Interviewer: The target is a DUF6894 domain-containing protein from Rhizobium sp. BG4, possibly just one domain of it.

Its sequence: MRYFFNVKSEAFDEIDKEGSDFPDVAAAHQEAVRSAREMVAELVLNDDRIDGMRYEIADEANEVVATVWFRDVLKLD

The starting antibody Fv: VH: EVKLVESGGGLVAPGGSLKLSCAASGFTFSDYGMSWVRQTPEKRLEWVAYINKSGRKTYYPDTVKGRFTISRDNAKNTLYLQMSSLKSEDTAIYYCIRNEYGDYYWGQGTTLTVSS VL: DVLMTQTPLSLPVSLGDQASISCRSSQTLSTILMKSRFEWYLQKPGQSPKLLIYRVSNRASGVPDRFSGSGSGTDFTLKISRVEAEDLGVYYCFQKLGPSLTFGGGTKLEIK

A model of the two together, with the target as the first chain:
């Protein structure tokens, strides 16, 4: 199935117009979590804010089926 | 047809100021974040400013922070770059860029030369 | 800050040669979503840069199949199987993170 991985934040949006194919929403969610970790690592190095940043994963009907908050991909305490 | 046309470049002495403009047409200007990128005489491309679609959030690299100000007038479909305290290393072609989600549209460029 | 290192800085070729341009990113691009942020641009003389390859390996509209891109992690490659005169210019690798745009130093493809 095709899923669209839109990055949302206070300052900007990045709309995924092409999408990527995954077996199900759980696989799409896992990809977004791994990707968010990679982005957060670089944002921290740049002294950038991550609060409010998230993936909104949409299906082909443009319905949001999962949300991955960037702050939630960190392992804190 | 999407068009981005930069203007306002020229020759300026070190320490001087100049304001660049970018006229946008062929799309809904207020729906897009915008950037300025410059190309040095050595052909390096360097990002210099970003402004979000409302104009309320701006971002700069440390090399220009405090000296450059990006702004926009959504009613006039125009992006601006106010530059002050200019240095010889600011000599470049300045490009206006529409931040398309996954597709960046570049203007034609306007040249700034900072020289005594 | 993401740093992107292109090699070589100048690549003299004869027409019909193969050409290979490398880009190393300080940001690891291991996921499909992160690789989607990696692109190649070509700037022909007197023009602004134009998209050549997006999502690491996808040719932009109108780009001939002699262009191919590949890579993962930190190492990315653009190849031209048979260089033509219209391919001459400066090639840049490109990556976006939030509001910032990061470019490689450029590779000038020129005639020997």
């Amino acid at each position: 199935m095709r899923y669209f991985f839109n990055v949302k934040s206070e300052a900007f949006d990045e709309i995924d117009k092409e999408g990527s194919d995954f077996p199900d929403v759980a696989a799409a969610h896992q990809e977004a979590v791994r990707s968010a970790r990679e982005m957060v690592a670089e944002l921290v190095l740049n002294d950038d804010r991550i609060d409010g940043m998230r993936y909104e994963i949409a299906d082909e009907a443009n319905e949001v089926v999962a949300t991955v908050w960037f702050r939630d991909v960190l392992k804190l305490d | 047809e999407v068009k981005l046309v930069e203007s306002g470049g020229g020759l300026v002495a070190p320490g001087g100021s100049l304001k660049l403009s970018c006229a946008a047409s062929g799309f809904t200007f207020s729906d897009y974040g915008m950037s300025w990128v410059r190309q040095t005489p050595e052909k390096r491309l360097e990002w210099v400013a970003y402004i979000n679609k409302s104009g309320r959030k701006t971002y700069y690299p440390d090399t220009v922070k405090g000296r450059f100000t990006i702004s926009r007038d959504n009613a006039k479909n125009t992006l601006y770059l106010q530059m002050s305290s200019l240095k010889s290393e600011d000599t470049a072609i300045y490009y206006c860029i529409r931040n398309e989600y996954g597709d960046y549209y570049w203007g034609q460029g306007t040249t700034l030369t900072v020289s005594s | 800050d993401v740093l992107m290192t292109q090699t070589p800085l100048s690549l003299p070729v004869s027409l019909g040669d193969q050409a290979s341009i490398s880009c190393r990113s300080s940001q690891t691009l291991s996921t499909i979503l992160m690789k989607s942020r990696f692109e190649w641009y070509l700037q022909k003389p007197g023009q602004s840069p134009k998209l050549l390859i997006y999502r690491v390996s996808n040719r932009a509209s109108g780009v001939p199949d002699r262009f191919s891109g590949s890579g993962s992690g930190t190492d990315f490659t653009l190849k031209i199987s048979r260089v033509e005169a219209e391919d001459l210019g400066v090639y840049y690798c490109f990556q976006k993170l939030g509001p910032s745009l990061t470019f490689g130093g450029g590779t000038k493809l020129e005639i020997k």

Where is the site?

Designer: It spans a helix, neighbouring strands and an acidic loop. In the starting design, VL lies along the helix from Glu31 to Asn46, and both chains meet the loop from Glu10 to Glu18. All structures and effects on binding here come from computer prediction, not measurement. Numbering runs sequentially along each chain, and residues without a VH or VL label are the target's.

Interviewer: The first mutant takes VH lysine 57 to tyrosine and VL serine 100 to tyrosine. What happens?

Designer: Predicted affinity rises, making this the current lead. VH Tyr57 keeps the lysine's contact with Glu10 and Ala11 and adds a hydrogen bond to Glu10. VL Tyr100 reaches Asn46 and Asp48, hydrogen-bonding to the latter, where serine had no stable partner. Either ring could be responsible.

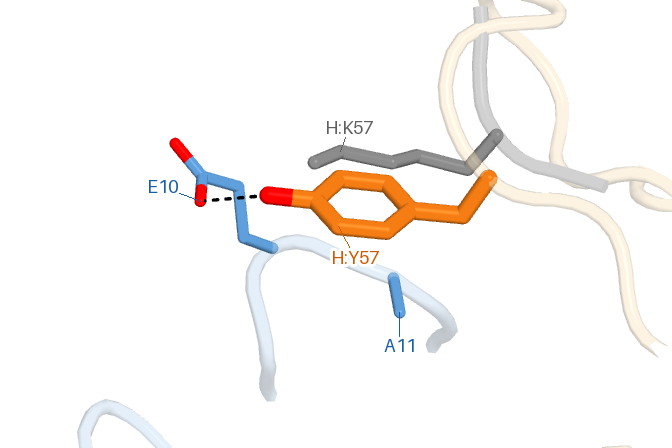
VH lysine 57 to tyrosine beside Glu10 and Ala11, with the old side chain gray, the new one orange and target residues blue. Each close-up shows one of several predicted models, with close polar atoms joined by dashes; the discussion ignores those that don't recur across predictions.

Interviewer: What about VH tyrosine 101 to leucine, VL glycine 98 to leucine and VL proline 99 to alanine?

Designer: Predicted affinity rises again, and all three are carried forward. VL Leu98 trades glycine's backbone hydrogen bond to Glu14 for a place among Val7, Phe12, Met39, Leu43 and Met53. VL Ala99 touches Phe12 as proline did, while VH Leu101 only grazes Ile15, where tyrosine rested. Covering that hydrophobic patch plausibly helps, though the mutations are not separated.

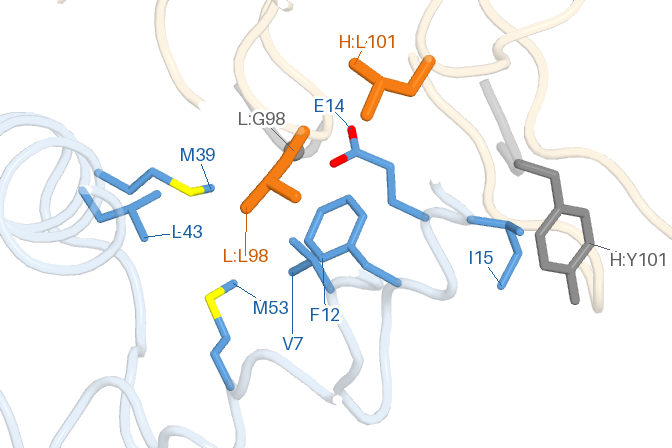
VL glycine 98 to leucine and VH tyrosine 101 to leucine, with Val7, Phe12, Ile15 and Met39.

Interviewer: And in VL, serine 30 to aspartate, isoleucine 32 to proline and tyrosine 100 to arginine?

Designer: Predicted affinity falls. VL Asp30 replaces hydrogen bonds to Glu38 with a nearby like charge. VL Pro32, lacking an amide hydrogen, loses the backbone bond to Glu31, and Phe22 contact goes too. VL Arg100 forms a salt bridge with Asp48, apparently without compensating.

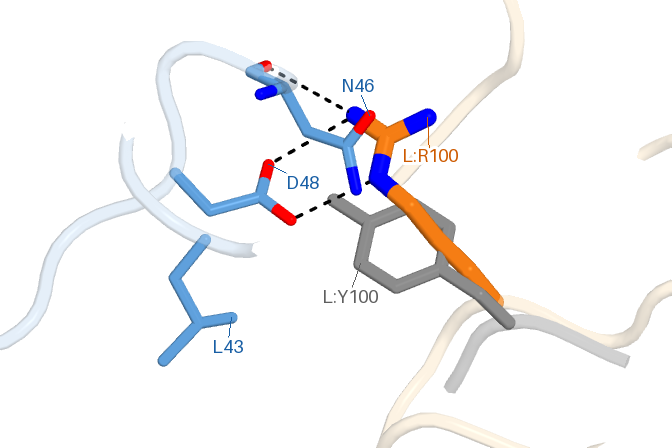
VL tyrosine 100 to arginine near Asn46 and Asp48.

Interviewer: How does VL lysine 96 to glycine fare alone?

Designer: It raises predicted affinity and becomes the current lead. Neither residue has a consistent target contact at this stage, so the effect looks indirect. VL Leu98 gains contact with Glu14, and VL Thr31 with Glu38, perhaps because the loops settle differently without the long side chain.

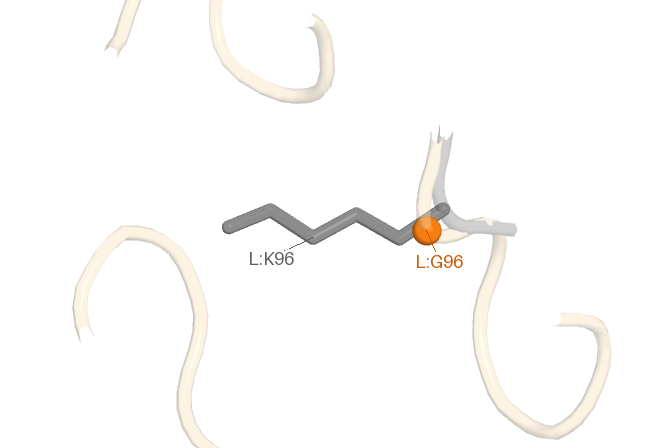
VL lysine 96 to glycine, with no target residue close enough to draw.

Interviewer: Take VL serine 30 to aspartate with VL arginine 37 to histidine.

Designer: The pair lowers predicted affinity. VL Asp30 keeps its backbone bond to Glu38 but loses the side-chain one and brings like charges together. VL His37 offers Glu14 a hydrogen bond in place of arginine's salt bridge, and no longer reaches Met39. Both changes seem ill-suited to an acidic surface.

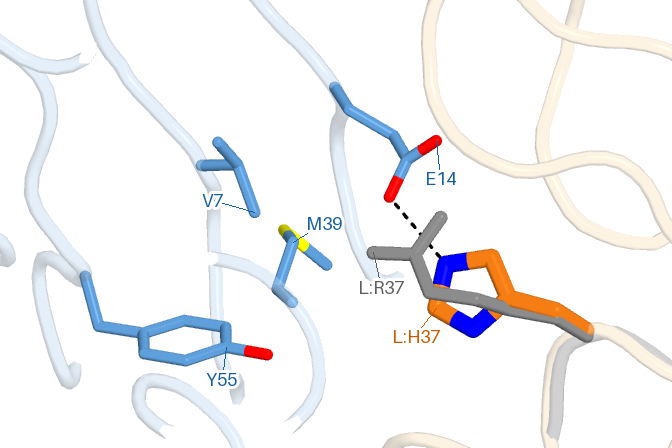
VL arginine 37 to histidine near Glu14 and Met39.

Interviewer: What comes of VH tyrosine 59 to phenylalanine, VH glutamate 100 to leucine and VL tyrosine 54 to asparagine?

Designer: Predicted affinity is about the same, so the current lead stays. VH Phe59 covers Ala11 and Phe12 without needing the hydroxyl. VH Leu100 still touches Lys17 but gives up the salt bridge, and VL position 54 only brushes Glu18 either way. A new bridge from VL Arg55 to Glu18 may offset the loss.

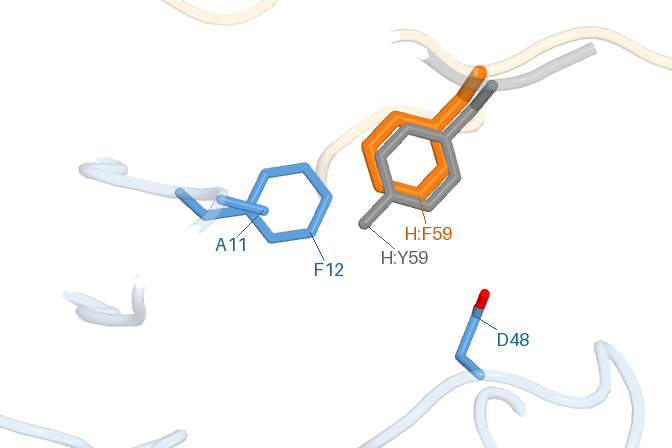
VH tyrosine 59 to phenylalanine beside Ala11 and Phe12.

Interviewer: And VH lysine 53 to asparagine with VL leucine 98 to tryptophan?

Designer: Here predicted affinity falls. VH Asn53 loses the lysine's salt bridge to Asp13. VL Trp98 stays in the hydrophobic patch, adding Leu43 and Phe70 but leaving Glu14, while VL Thr31 loses its backbone bond to Glu38. The lost charge, the larger ring or both could be to blame.

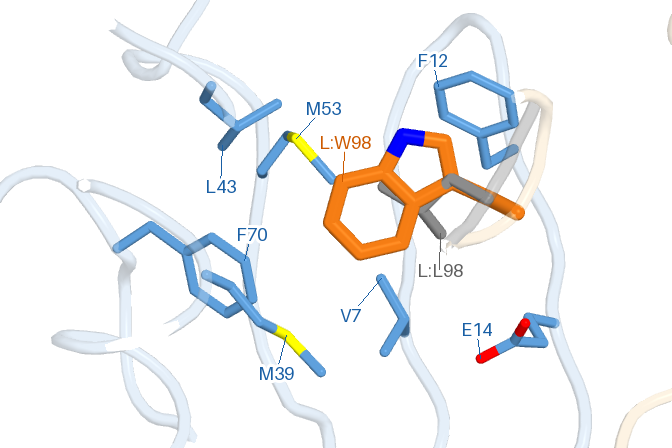
VL leucine 98 to tryptophan among Val7, Phe12, Met39, Leu43, Met53 and Phe70.

Interviewer: Suppose VL takes leucine 97 to isoleucine, leucine 98 to methionine and tyrosine 100 to lysine.

Designer: Predicted affinity drops. VL Ile97 keeps Met39 but loses Glu42, and VL Met98 keeps the hydrophobic partners but loses Glu14. VL Lys100 pairs with Asp48, yet gives up the ring's contact with Asn46. Together they suggest that shape matters in this loop, beyond hydrophobicity or charge.

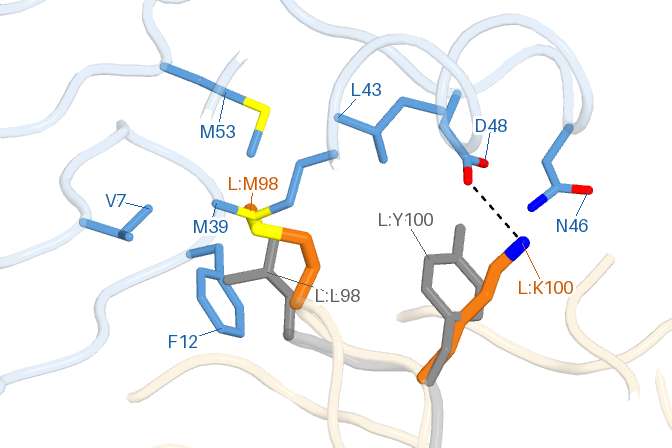
VL leucine 98 to methionine and VL tyrosine 100 to lysine, with Phe12, Met39, Asn46 and Asp48.

Interviewer: What about VL serine 30 to phenylalanine and VL leucine 98 to asparagine?

Designer: That mutant has lower predicted affinity. VL Phe30 retains the backbone bond to Glu38 but has no hydroxyl to offer it. Of leucine's partners, VL Asn98 keeps only Phe12, as might be expected of a polar amide facing greasy side chains.

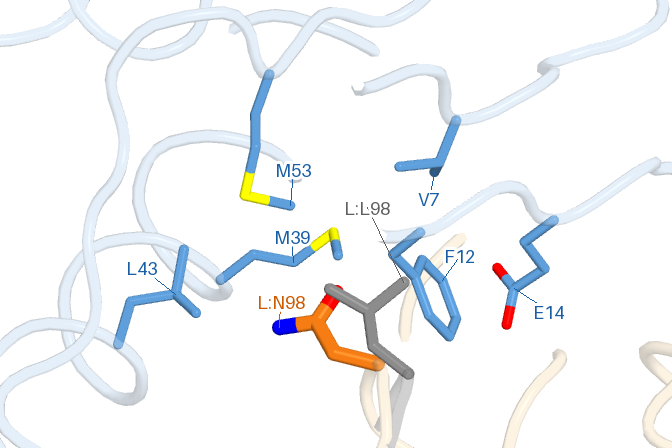
VL leucine 98 to asparagine near Val7, Phe12, Met39 and Met53.

Interviewer: And VL arginine 37 to serine by itself?

Designer: Predicted affinity falls. The short serine loses both the Glu14 salt bridge and the Met39 contact. With no other mutation present, this supports a role for arginine's reach and charge, consistent with the histidine mutant.

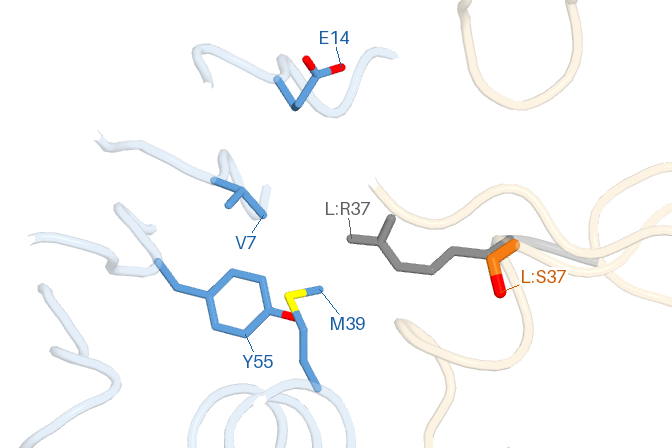
VL arginine 37 to serine near Glu14 and Met39.

Interviewer: What does VH tyrosine 50 to arginine do?

Designer: It lowers predicted affinity. Arginine touches Phe12 as tyrosine did, but its neighbours slip: VH Asn52 loses its bond to the Ala11 backbone, VH Lys53 its close contact with Asp13, and VH Tyr59 its contact with Phe12. The ring may help hold this region in place.

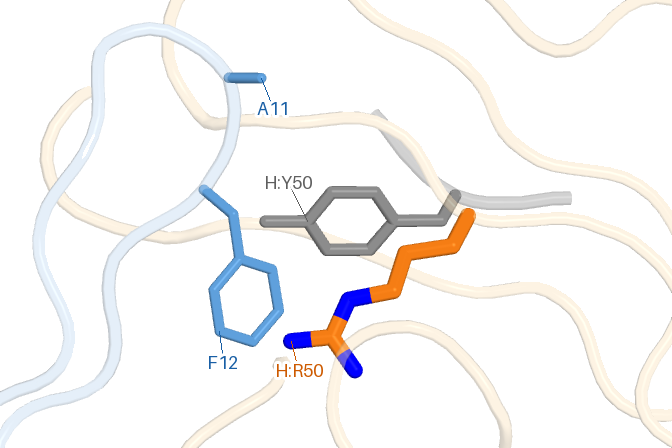
VH tyrosine 50 to arginine beside Ala11 and Phe12.

Interviewer: How about VH tyrosine 57 to phenylalanine with VL arginine 55 to lysine?

Designer: Predicted affinity holds roughly level, and neither is kept. VH Phe57 still lies against Glu10 and Ala11, without the hydrogen bond. VL Lys55 swaps arginine's bonds to Asp16, Gly19 and Ser20 for a salt bridge with Glu18. A ring at one position and a positive charge at the other may suffice.

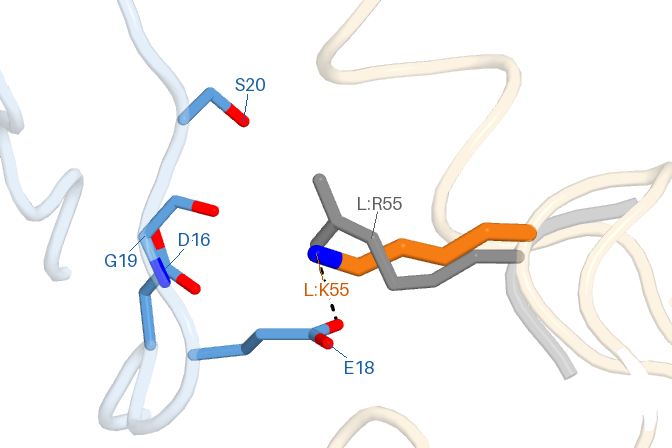
VL arginine 55 to lysine near Asp16, Glu18, Gly19 and Ser20.

Interviewer: Take VL isoleucine 32 to methionine and VL leucine 33 to phenylalanine.

Designer: Predicted affinity goes down. VL Met32 holds Glu31 but loses Phe22. VL Phe33 keeps Phe5, Ser35 and Tyr55, but loses Glu31, including the backbone hydrogen bond. The branched originals seem to seat this loop better against the helix.

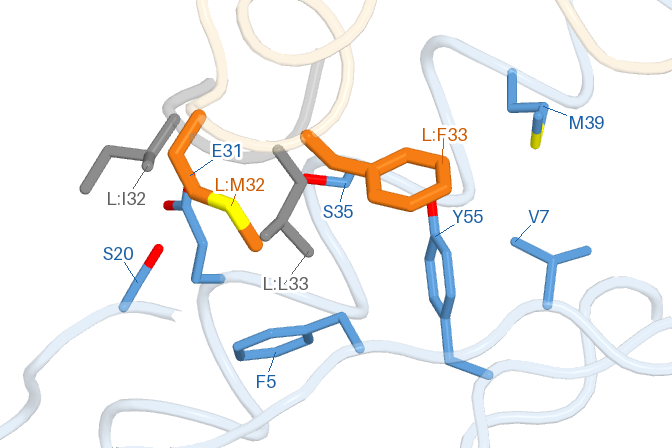
VL isoleucine 32 to methionine and VL leucine 33 to phenylalanine, with Phe5, Glu31, Ser35 and Tyr55.

Interviewer: And VH arginine 56 to serine, VL isoleucine 32 to proline and VL tyrosine 100 to arginine?

Designer: Predicted affinity falls sharply. VH position 56 scarcely meets Glu10 before or after. VL Pro32 again loses Phe22 and the backbone bond to Glu31, and now VL Leu33 loses its Glu31 bond too. VL Arg100 again bridges to Asp48. I suspect the proline, but it never appears without that arginine.

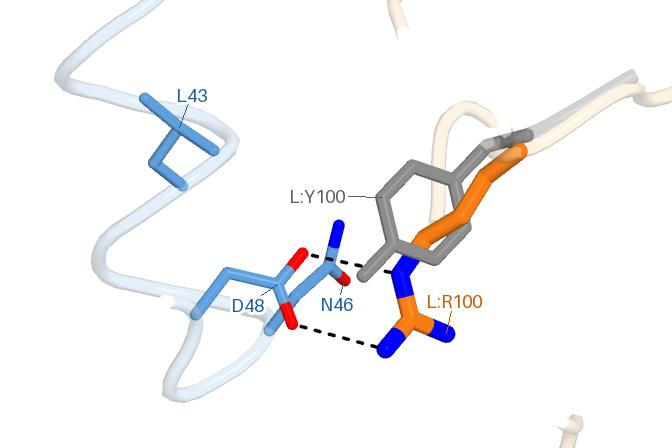
VL tyrosine 100 to arginine near Leu43, Asn46 and Asp48.

Interviewer: What happens with VL threonine 31 to tyrosine?

Designer: Predicted affinity falls. Threonine nestles against Arg34, Ser35 and Glu38, bonding to Glu38 through backbone and side chain. Tyrosine abandons these for Phe22 and Glu31, probably because the ring cannot fit the same spot.

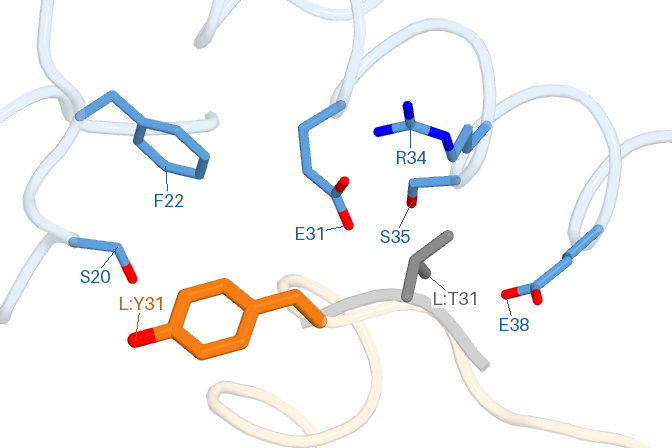
VL threonine 31 to tyrosine, with Phe22, Glu31, Arg34, Ser35 and Glu38.

Interviewer: What about VH arginine 56 to aspartate with VL leucine 98 to aspartate?

Designer: They lower predicted affinity. VH Asp56 loses only a marginal contact with Glu10. VL Asp98 retains just Phe12 from the hydrophobic patch and puts a negative charge near Glu14, making it the likelier cause.

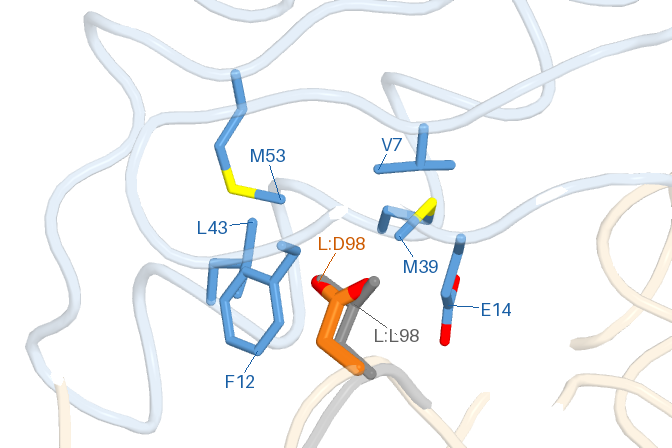
VL leucine 98 to aspartate near Phe12, Glu14 and Met39.

Interviewer: And VH aspartate 103 to glutamine?

Designer: Predicted affinity is essentially unchanged, so the current lead stands. Neither side chain engages the target consistently, which presumably leaves the charge little to affect.

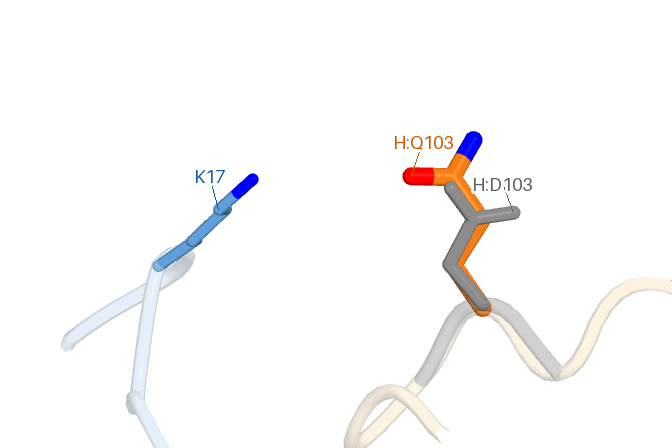
VH aspartate 103 to glutamine, with Lys17.

Interviewer: Suppose VH takes tyrosine 57 to tryptophan, tyrosine 59 to arginine and leucine 101 to glycine.

Designer: Predicted affinity falls a long way. VH Trp57 keeps Glu10 and Ala11 but loses the hydrogen bond. VH Arg59 leaves Ala11 and Phe12 for a salt bridge with Asp48, and VH Gly101 all but loses leucine's contact with Glu14. The backbone bond from VL Thr31 to Glu38 also goes, so the disturbance seems widespread, with no single culprit established.

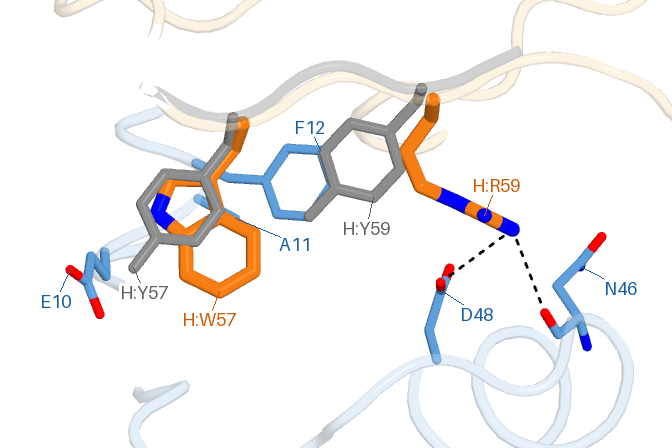
VH tyrosine 57 to tryptophan and VH tyrosine 59 to arginine, with Glu10, Ala11, Phe12 and Asp48.

Interviewer: Which design comes out best overall?

Designer: The current lead, with VH Tyr57 and Leu101 and VL Gly96, Leu98, Ala99 and Tyr100. Its predicted affinity is far above the start's, and its interface is modelled with confidence.

Its sequence: VH: EVKLVESGGGLVAPGGSLKLSCAASGFTFSDYGMSWVRQTPEKRLEWVAYINKSGRYTYYPDTVKGRFTISRDNAKNTLYLQMSSLKSEDTAIYYCIRNELGDYYWGQGTTLTVSS VL: DVLMTQTPLSLPVSLGDQASISCRSSQTLSTILMKSRFEWYLQKPGQSPKLLIYRVSNRASGVPDRFSGSGSGTDFTLKISRVEAEDLGVYYCFQGLLAYLTFGGGTKLEIK

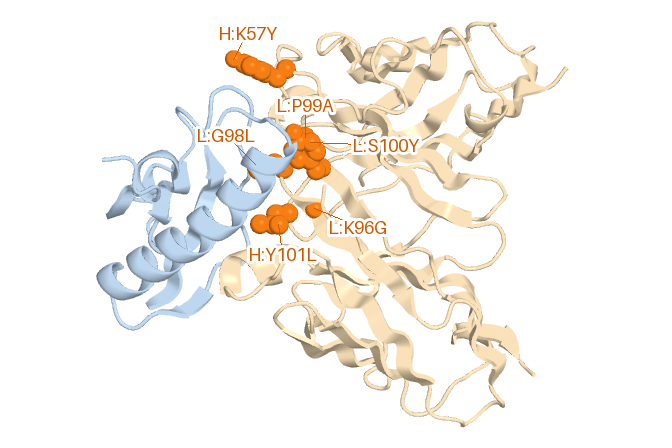
The whole final complex, target pale blue and binder pale orange, with side chains that differ from the start as orange spheres.

Interviewer: So what does this target want from a binder?

Designer: The predictions favor leucine at VL 98, over Val7, Phe12, Met39 and Met53, with glycine at VL 96 and tyrosine at VL 100 against Asn46 and Asp48. Along the helix, they favor small hydroxyl residues at VL 30 and 31 for Glu38, and branched hydrophobic ones at VL 32 and 33. The acidic loop suits arginine at VL 37, positive charges at VL 55 and probably VH 53, and tyrosine-sized rings at VH 50, 57 and 59 around Glu10 to Phe12.

They argue against acids near Glu38 or Glu14, polar residues at VL 98, proline at VL 32, bulk at VL 31, and trading well-seated rings for positive charges just because the target is acidic. Many of these preferences come from combined mutations, so the support is firmest at VL 31, 37 and 96 and VH 50, each changed alone.